Target, a HIT family protein: MNCPFCTLPKERIVLSNSFGLVIRDGYPISPGHTLVIPHRHIGSFFELEPDERDSLFLLLEESKRGLDKEFQPDGYNIGINDGPSAGQTVPHLHIHLIPRYKYDQEDPRDGVRWIIPEKAKYWTS

Starting antibody Fv, each chain numbered sequentially: VH: EVQLQQSGPELVKPGASVKMSCKASGYTFTSNLSNWVKQSHGKSLEWIGRINLFNDKTFYNQKFKGKATLTVDKSSRTAHMELRSLTSADSALYFCVRGSTFDSFAFNYWGQGTTVTVSS VL: DILLTQSPAILSVSPGERVSFSCRASQSVGMELHWYQQRTNGSPRLVIKYISMLMSGIPSRFSGSGSGTDFTLSINSVESEDIADYYCQQLYDDPYTFGGGTKLEIK

In silico complex, binder last:
């Protein structure tokens, strides 16, 4: 299997624990865009064992602490593309931690809804 | 092969100021956070503060507020630390420290240190 | 400030012995506990980050463990090149702090 997340160079790894690791995204959409990834090669968030899930959330929390200090973002989007129809292109689970900054979008409202742009806006002003 | 190059040793009189520099050399992918650490006689290590090389934001150990000033020259990619009102207690080895591009927190890269000697 | 207490101040061992360095924090530091090696006249060198993550180029005889407030650096078969001072560090809260260090000596 030729999985880019299974063969990461040590130099790319920010942080690691028993069940997962953290890297900066190779194609960041904002300064500090970060991925939290299980060691085990699994495609879906729903395949995680409880200990794995808890470890990934710890890594997510530690990653946020570091990003807060380096970038001082104003908020975060956290998301998972689970499955091909949700846009997963690498079949190895990765949790996106995306720092957001004041004025990085004209209207940031309900950011997650914009995964289907034509249905995202439900407000008039 | 990542190197943080610090300016050379300083011999200074009490009451003076000294400004030292730290520059990433070669083909370097370091973080935006530049940290400074004092190593005193007897080996103790103390964090002085950090500066974000991108936005100039600084955070200081309260012990060093008023003593140390951290600045950056973005055009030359050089971090600076100035120590003012020097006394013999300021005689120490001073390191600049950075993380990697991918791990801004861990202190991956250390300069060689700048020795400051304050003499009468 | 978070106090890091390293013990003992000096470890004196024979080549090939296992050695353990202790670091105790005055409060929880999460995963933000890191270990440095400093040889005479050298700069500190990061050997373990985030409690147990071994850095590239560090021999596999080094390991780290612990949680909460109690942390351990271990060398499972000491070699002469391991003679150095060893420091723990927390990066959890400002100001960042270091332990007082433990000197490793070979008998």
């Amino acid at each position: 299997m030729n999985c880019p997340f299974c063969t990461l160079p040590k130099e790319r790894i920010v942080l690691s624990n028993s069940f997962g690791l953290v890297i900066r995204d190779g194609y960041p959409i904002s300064p500090g865009h970060t991925l939290v990834i299980p060691h085990r090669h699994i495609g879906s968030f729903f395949e995680l064992e409880p200990d794995e899930r808890d470890s990934l959330f710890l890594l997510l929390e530690e990653s946020k602490r570091g990003l807060d200090k380096e970038f001082q973002p104003d908020g975060y989007n956290i998301g998972i593309n689970d499955g091909p129809s949700a846009g997963q292109t690498v079949p190895h689970l990765h949790i996106h931690l995306i720092p957001r900054y004041k004025y990085d979008q004209e209207d940031p409202r309900d950011g997650v809804r914009w995964i289907i742009p034509e249905k995202a806006k439900y407000w008039t002003s | 092969e990542v190197q943080l190059q610090q300016s050379g040793p300083e011999l200074v009189k009490p009451g003076a100021s000294v400004k030292m520099s730290c520059k990433a050399s070669g083909y370097t992918f370091t973080s935006n956070l530049s940290n400074w650490v004092k190593q005193s006689h007897g080996k103790s290590l103390e964090w002085i503060g950090r500066i974000n090389l991108f936005n100039d934001k600084t955070f200081y150990n309260q012990k060093f507020k008023g003593k140390a000033t951290l600045t950056v020259d973005k055009s030359s990619r050089t971090a600076h630390m100035e120590l003012r009102s020097l006394t013999s207690a300021d005689s120490a080895l001073y390191f600049c420290v950075r993380g990697s591009t991918f791990d801004s927190f861990a202190f991956n890269y250390w300069g060689q240190g700048t020795t400051v000697t304050v003499s009468s | 400030d978070i106090l890091l207490t390293q013990s003992p101040a000096i470890l004196s061992v024979s080549p090939g012995e296992r050695v353990s360095f202790s670091c105790r924090a005055s409060q929880s530091v999460g995963m933000e506990l890191h270990w440095y090696q400093q040889r005479t006249n050298g700069s500190p060198r990061l050997v373990i980050k985030y409690i147990s993550m071994l850095m590239s180029g560090i021999p596999s005889r080094f390991s780290g463990s612990g949680s909460g407030t109690d942390f351990t650096l271990s060398i499972n078969s000491v070699e002469s090149e391991d003679i150095a001072d060893y420091y723990c560090q927390q990066l959890y809260d400002d100001p960042y702090t270091f332990g007082g260090g433990t000197k490793l000596e070979i008998k």

All structures and binding changes described here are computational predictions, not measurements.

## Mutant 1

Heavy-chain F102K + light-chain M53Y + S56D appears to have lower predicted affinity than the starting Fv, which remains the working design. Originally, heavy-chain Phe102 lies against target Arg12 and Arg24, light-chain Met53 covers target Ile13, Leu15 and Ser16, and light-chain Ser56 grazes target Lys10. The mutant cannot be placed reliably on the target, so its contacts are unknown and no single mutation can be blamed.

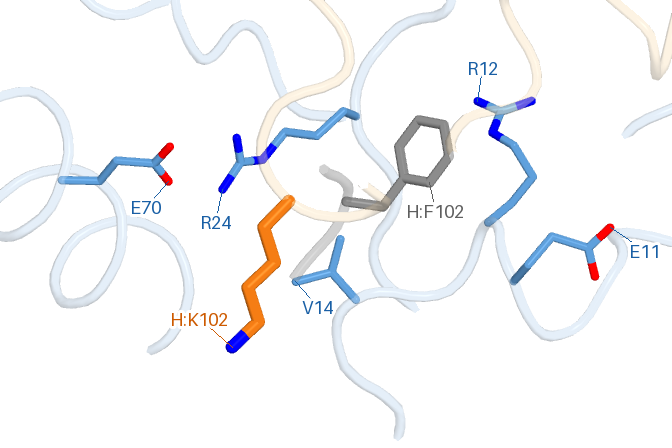
Heavy-chain F102K, with the old side chain in gray, the new one in orange, and target residues including Arg12 and Arg24 in blue. Only one of the repeated predictions is pictured each time, with dashes for its possible hydrogen bonds; the text counts only contacts that most of the models share.

## Mutant 2

Heavy-chain D103Y is predicted to be affinity-lowering and is not kept. In the working design, Asp103 of CDR-H3 rests against target Val14. An aromatic ring might seem a better partner for valine than a carboxylate, but no dependable bound structure emerges. The site may lack room for tyrosine.

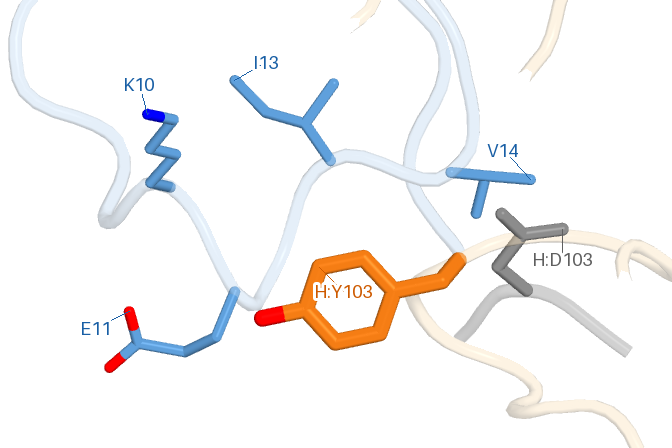
Heavy-chain D103Y, with target Lys10, Glu11, Ile13 and Val14.

## Mutant 3

Versus the working design, heavy-chain N32R is predicted to bind better, and it is carried forward. Asn32 in CDR-H1 contacts target Glu70 and hydrogen-bonds to it through the backbone. Arginine gives up that bond but stays against Glu70 and reaches target Phe71. Its longer side chain probably covers more of this helix end while bringing positive charge near the glutamate.

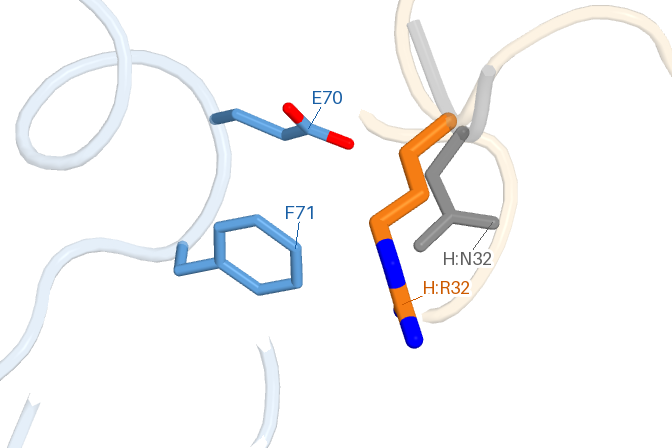
Heavy-chain N32R, with target Glu70 and Phe71.

## Mutant 4

With heavy-chain N52S + light-chain K49T, predicted affinity falls sharply, and the pair is dropped. Both original residues hydrogen-bond to the target's backbone, CDR-H2 Asn52 at Glu70 and light-chain framework Lys49 at Val14. The shorter replacements may fail to span those distances, although the modelled complex is too uncertain to confirm this or to separate their effects.

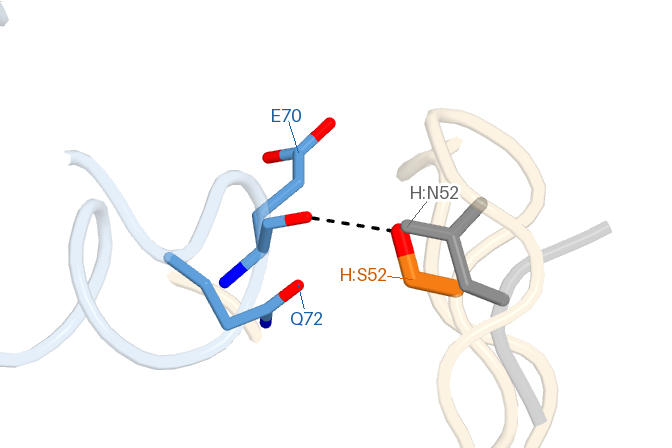
Heavy-chain N52S, with target Glu70 and Gln72.

## Mutant 5

Heavy-chain K57N + F102Y + F105L shows higher computed affinity than the working design, and all three mutations are adopted. Lys57 in CDR-H2 only brushes target Gln72, whereas asparagine hydrogen-bonds to it. In CDR-H3, Tyr102 keeps target Arg12 and exchanges Arg24 for Glu11, while Leu105 preserves the packing against target Gly66 and Lys69. Heavy-chain Arg32 also gains a salt bridge to target Glu70. The new polar contacts plausibly help, but the individual contributions are unresolved.

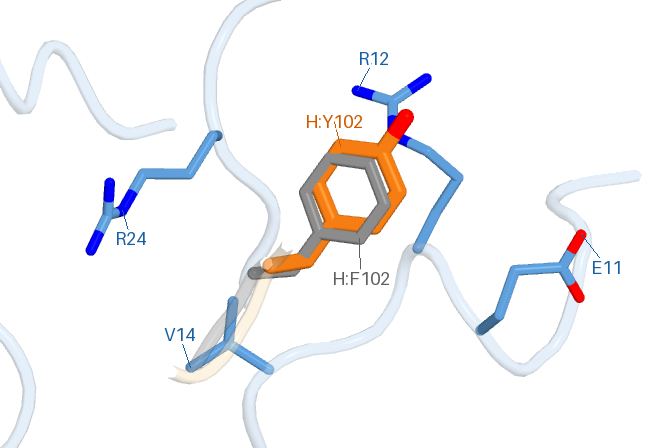
Heavy-chain F102Y, with target Glu11, Arg12, Val14 and Arg24.

## Mutant 6

Light-chain G30S + L91S is modelled as roughly affinity-preserving, leaving the working design unchanged. Ser30 in CDR-L1 adds a hydrogen bond to target Glu62, which glycine scarcely reaches. Position 91 in CDR-L3 bonds to target Lys69 through its backbone with either side chain. Losses elsewhere may offset the gain: heavy-chain Tyr102 leaves target Glu11 and Arg12, and heavy-chain Arg32 trades its salt bridge with target Glu70 for a backbone hydrogen bond.

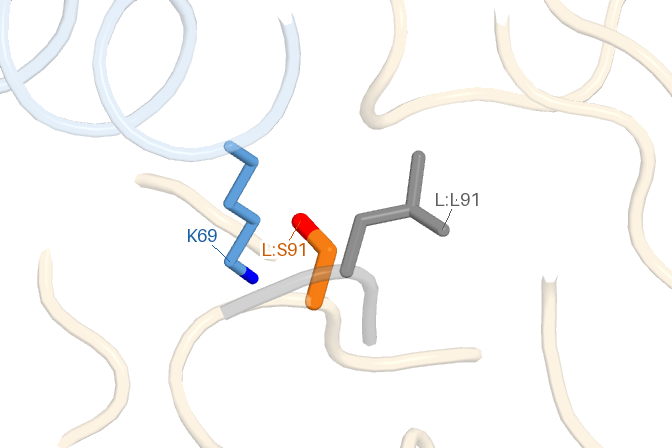
Light-chain L91S, with target Lys69.

## Mutant 7

Compared with the working design, light-chain D93W is expected to bind far worse and is discarded. Asp93 in CDR-L3 forms a salt bridge with target Arg65, while tryptophan makes only glancing contact. Neighbouring light-chain Tyr92 also loses its backbone bond to target Lys69, and the heavy-chain Arg32 salt bridge disappears. Replacing a complementary charge with a bulky ring probably costs more than the new heavy-chain contacts elsewhere recover.

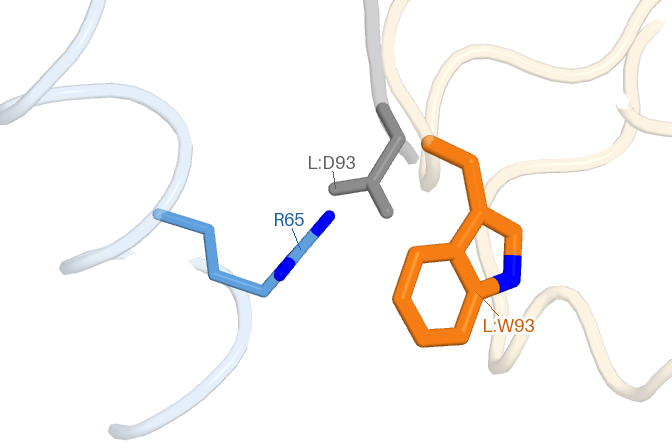
Light-chain D93W, with target Arg65.

## Mutant 8

With heavy-chain S104N + light-chain M31Q + Y92W, computed affinity drops steeply, so the working design stands. Heavy-chain Asn104 retains serine's hydrogen bond to target Glu70, and light-chain Trp92 retains the backbone bonds to target Arg65 and Lys69. The clearest change is in CDR-L1, where Met31 lies against target Leu15, Leu58, Leu59 and Glu62, but glutamine holds only Glu62. Uncovering the leucine patch is a likely cause, though M31Q is not tested alone.

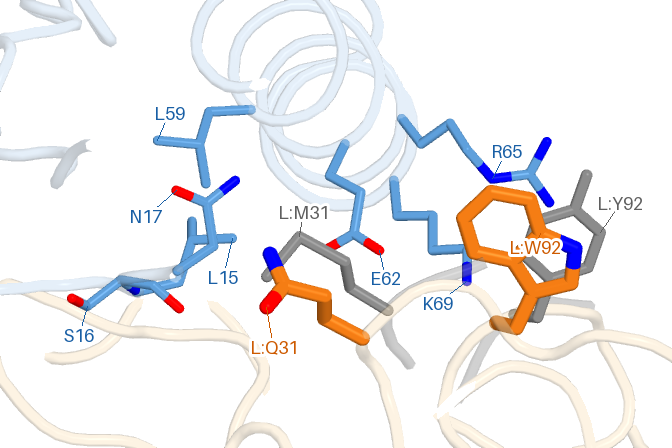
Light-chain M31Q + Y92W, with target residues including Leu15, Leu59, Glu62, Arg65 and Lys69.

## Mutant 9

Heavy-chain L105D + light-chain Y92Q + D93W has much lower predicted affinity than the working design and is set aside. It replaces the leucine resting on target Gly66 and Lys69, the ring lying against target Arg65, and the aspartate paired with that arginine. No trustworthy structure shows the new contacts. D93W is very unfavorable alone, so any added cost of the other mutations is unclear.

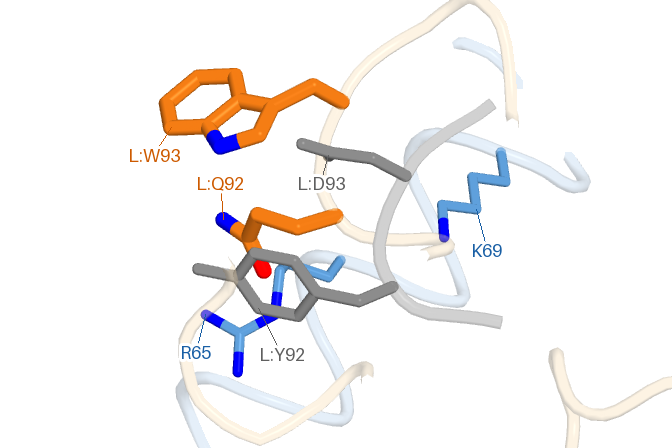
Light-chain Y92Q + D93W, with target Arg65 and Lys69.

## Mutant 10

Heavy-chain R32Q + Y102S + light-chain Y92F is computed to be affinity-lowering and is not retained. Heavy-chain Gln32 still touches target Glu70 and Phe71 but cannot form arginine's salt bridge. Heavy-chain Ser102 replaces ring packing against target Glu11 and Arg12 with a hydrogen bond to the Glu11 backbone. Light-chain Phe92 stays against target Arg65 but loses the backbone bond to it. Any of these losses could contribute.

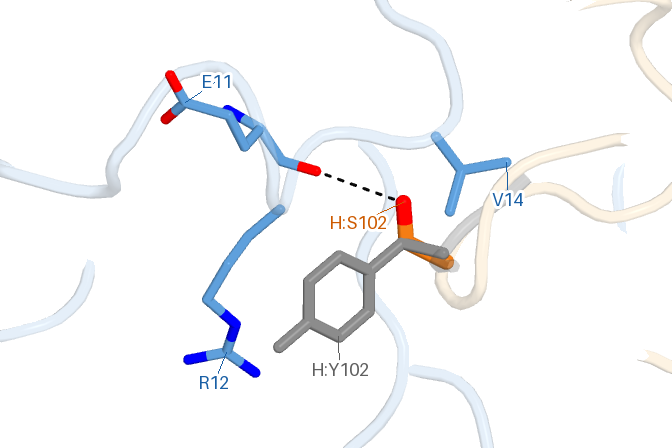
Heavy-chain Y102S, with target Glu11, Arg12 and Val14.

## Mutant 11

Against the working design, heavy-chain D103W is predicted to bind much worse, so Asp103 stays beside target Val14. As with tyrosine, the model finds no convincing bound arrangement. Together, the two results suggest that large aromatic side chains fit poorly here, although loss of the negative charge could also matter.

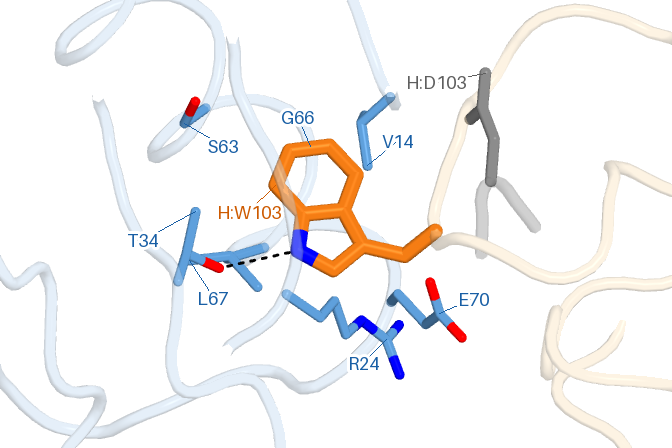
Heavy-chain D103W, with target residues including Val14, Arg24, Leu67 and Glu70.

## Mutant 12

With light-chain M53T, modelled affinity falls by a wide margin, and methionine is retained. Met53 in CDR-L2 lies across target Ile13 and Leu15, whereas threonine merely skims target Ser16. The heavy-chain Arg32 salt bridge is also lost. This single mutation suggests that the hydrophobic patch needs a long, flexible nonpolar side chain, which short, branched threonine cannot supply.

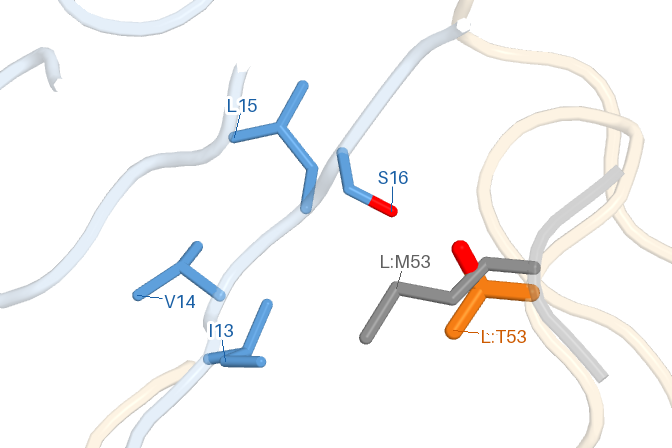
Light-chain M53T, with target Ile13, Val14, Leu15 and Ser16.

## Mutant 13

Heavy-chain R50N + light-chain M53S + Y92Q appears to have far lower computed affinity than the working design and is dropped. Beforehand, heavy-chain Arg50 hardly reaches target Lys69, light-chain Met53 covers target Ile13 and Leu15, and light-chain Tyr92 lies against target Arg65. The mutant's placement is too uncertain to interpret. A penalty for shortening Met53 would agree with M53T, but the other mutations may share responsibility.

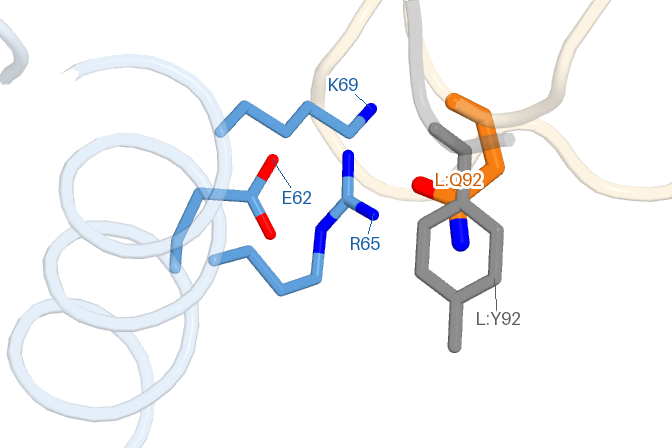
Light-chain Y92Q, with target Glu62, Arg65 and Lys69.

## Mutant 14

Heavy-chain R32Q + Y102M + L105E is predicted to be strongly affinity-lowering and is not adopted. Gln32 forfeits the salt bridge to target Glu70, and Met102 contacts target Arg24 instead of Glu11 and Arg12. Glu105 keeps leucine's contacts with target Gly66 and Lys69 and adds a salt bridge to the lysine. That pairing may not repay the cost of partly burying a carboxylate, though the other mutations obscure its effect.

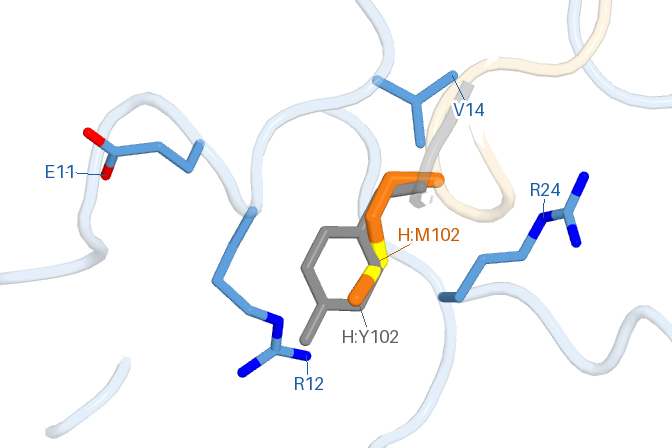
Heavy-chain Y102M, with target Glu11, Arg12, Val14 and Arg24.

## Mutant 15

Relative to the working design, light-chain G30S + E32S + L91S is expected to bind better, and all three serines are carried forward. Glu32 in CDR-L1 sits close to the similarly charged target Glu62, whereas Ser32 hydrogen-bonds to target Glu62 and Arg65. Light-chain Ser30 makes only marginal contact, and Ser91 keeps the backbone bond to target Lys69. Because G30S + L91S alone changes little, the comparison points to E32S in this background, probably through replacing repulsion with hydrogen bonding.

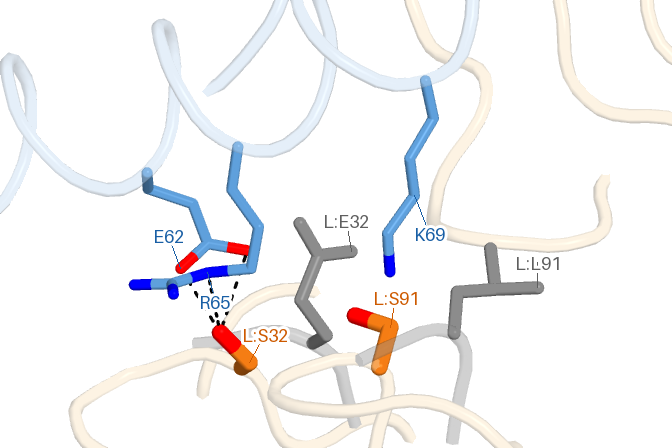
Light-chain E32S + L91S, with target Glu62, Arg65 and Lys69.

## Mutant 16

With heavy-chain S100G + F107M, predicted affinity rises, and both mutations join the working design. Neither CDR-H3 position contacts the target consistently before or after, so direct contacts do not explain the result. Elsewhere, heavy-chain Phe59 meets target Gln72, heavy-chain Tyr102 returns to target Arg12 from Val14 and Arg24, and the backbone of light-chain Leu54 bonds to target Lys10. The mutations may act indirectly by altering how the loop settles.

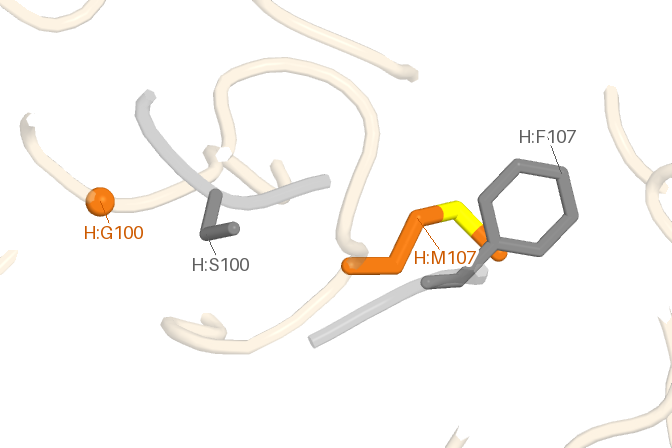
Heavy-chain S100G + F107M, with no target residue near enough to be drawn.

## Mutant 17

Heavy-chain D103L + L105D shows much lower modelled affinity than the working design and is discarded. Leu103 keeps the contact with target Val14, reaches Leu67 and makes a backbone bond to Glu70. Asp105 forms a salt bridge with target Lys69 but loses leucine's packing against Gly66 and Lys69. Heavy-chain Asn57 and Phe59 also release target Gln72, and the heavy-chain Arg32 salt bridge breaks. Every mutant with an acid at heavy-chain position 105 fares poorly, suggesting a nonpolar preference, although none isolates that change.

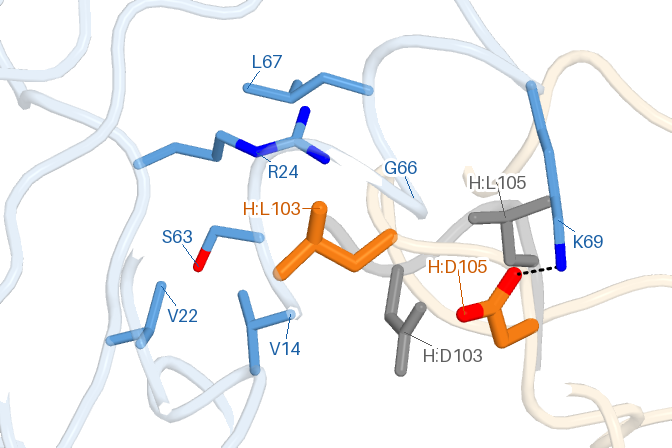
Heavy-chain D103L + L105D, with the old binder overlaid on the new pose and target residues including Val14, Gly66, Leu67 and Lys69.

## The resulting design

The best design overall is mutant 16: VH: EVQLQQSGPELVKPGASVKMSCKASGYTFTSRLSNWVKQSHGKSLEWIGRINLFNDNTFYNQKFKGKATLTVDKSSRTAHMELRSLTSADSALYFCVRGGTYDSLAMNYWGQGTTVTVSS VL: DILLTQSPAILSVSPGERVSFSCRASQSVSMSLHWYQQRTNGSPRLVIKYISMLMSGIPSRFSGSGSGTDFTLSINSVESEDIADYYCQQSYDDPYTFGGGTKLEIK

It carries heavy-chain N32R + K57N + S100G + F102Y + F105L + F107M and light-chain G30S + E32S + L91S. It is predicted to bind far better than the starting Fv, and its interface is modelled with confidence.

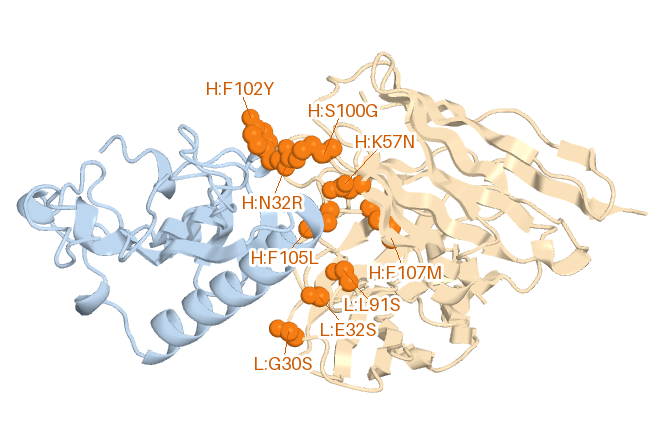
The final complex, with the target in pale blue, the binder in pale orange and side chains that differ from the start as orange spheres.

## What the predictions favor

Along the target helix bearing Glu62, Arg65, Lys69 and Glu70, the predictions favor locally matched charge and polarity. The best-supported choices are arginine at heavy-chain 32 beside target Glu70, a small neutral hydrogen-bonding residue at light-chain 32 beside target Glu62, and aspartate rather than tryptophan at light-chain 93, although its salt bridge is absent from the final model. In that model, target Lys69 is held by light-chain Asp94 and the backbones of light-chain Ser91 and Tyr92, while heavy-chain Ser104 and Asn57 hydrogen-bond to target Glu70 and Gln72, respectively.

The target's hydrophobic surface favors nonpolar side chains with enough reach: light-chain Met53 over Ile13 and Leu15 and, less certainly, light-chain Met31 over Leu58 and Leu59. Combined mutants also support leucine or phenylalanine at heavy-chain 105 against target Gly66 and Lys69, and an aromatic ring at heavy-chain 102 near target Arg12.

The predictions disfavor large aromatics at heavy-chain 103, short polar residues at light-chain 53, an acid facing target Glu62 and, tentatively, acids at heavy-chain 105. An added hydrogen bond or salt bridge does not ensure better predicted binding when existing contacts are lost along with it.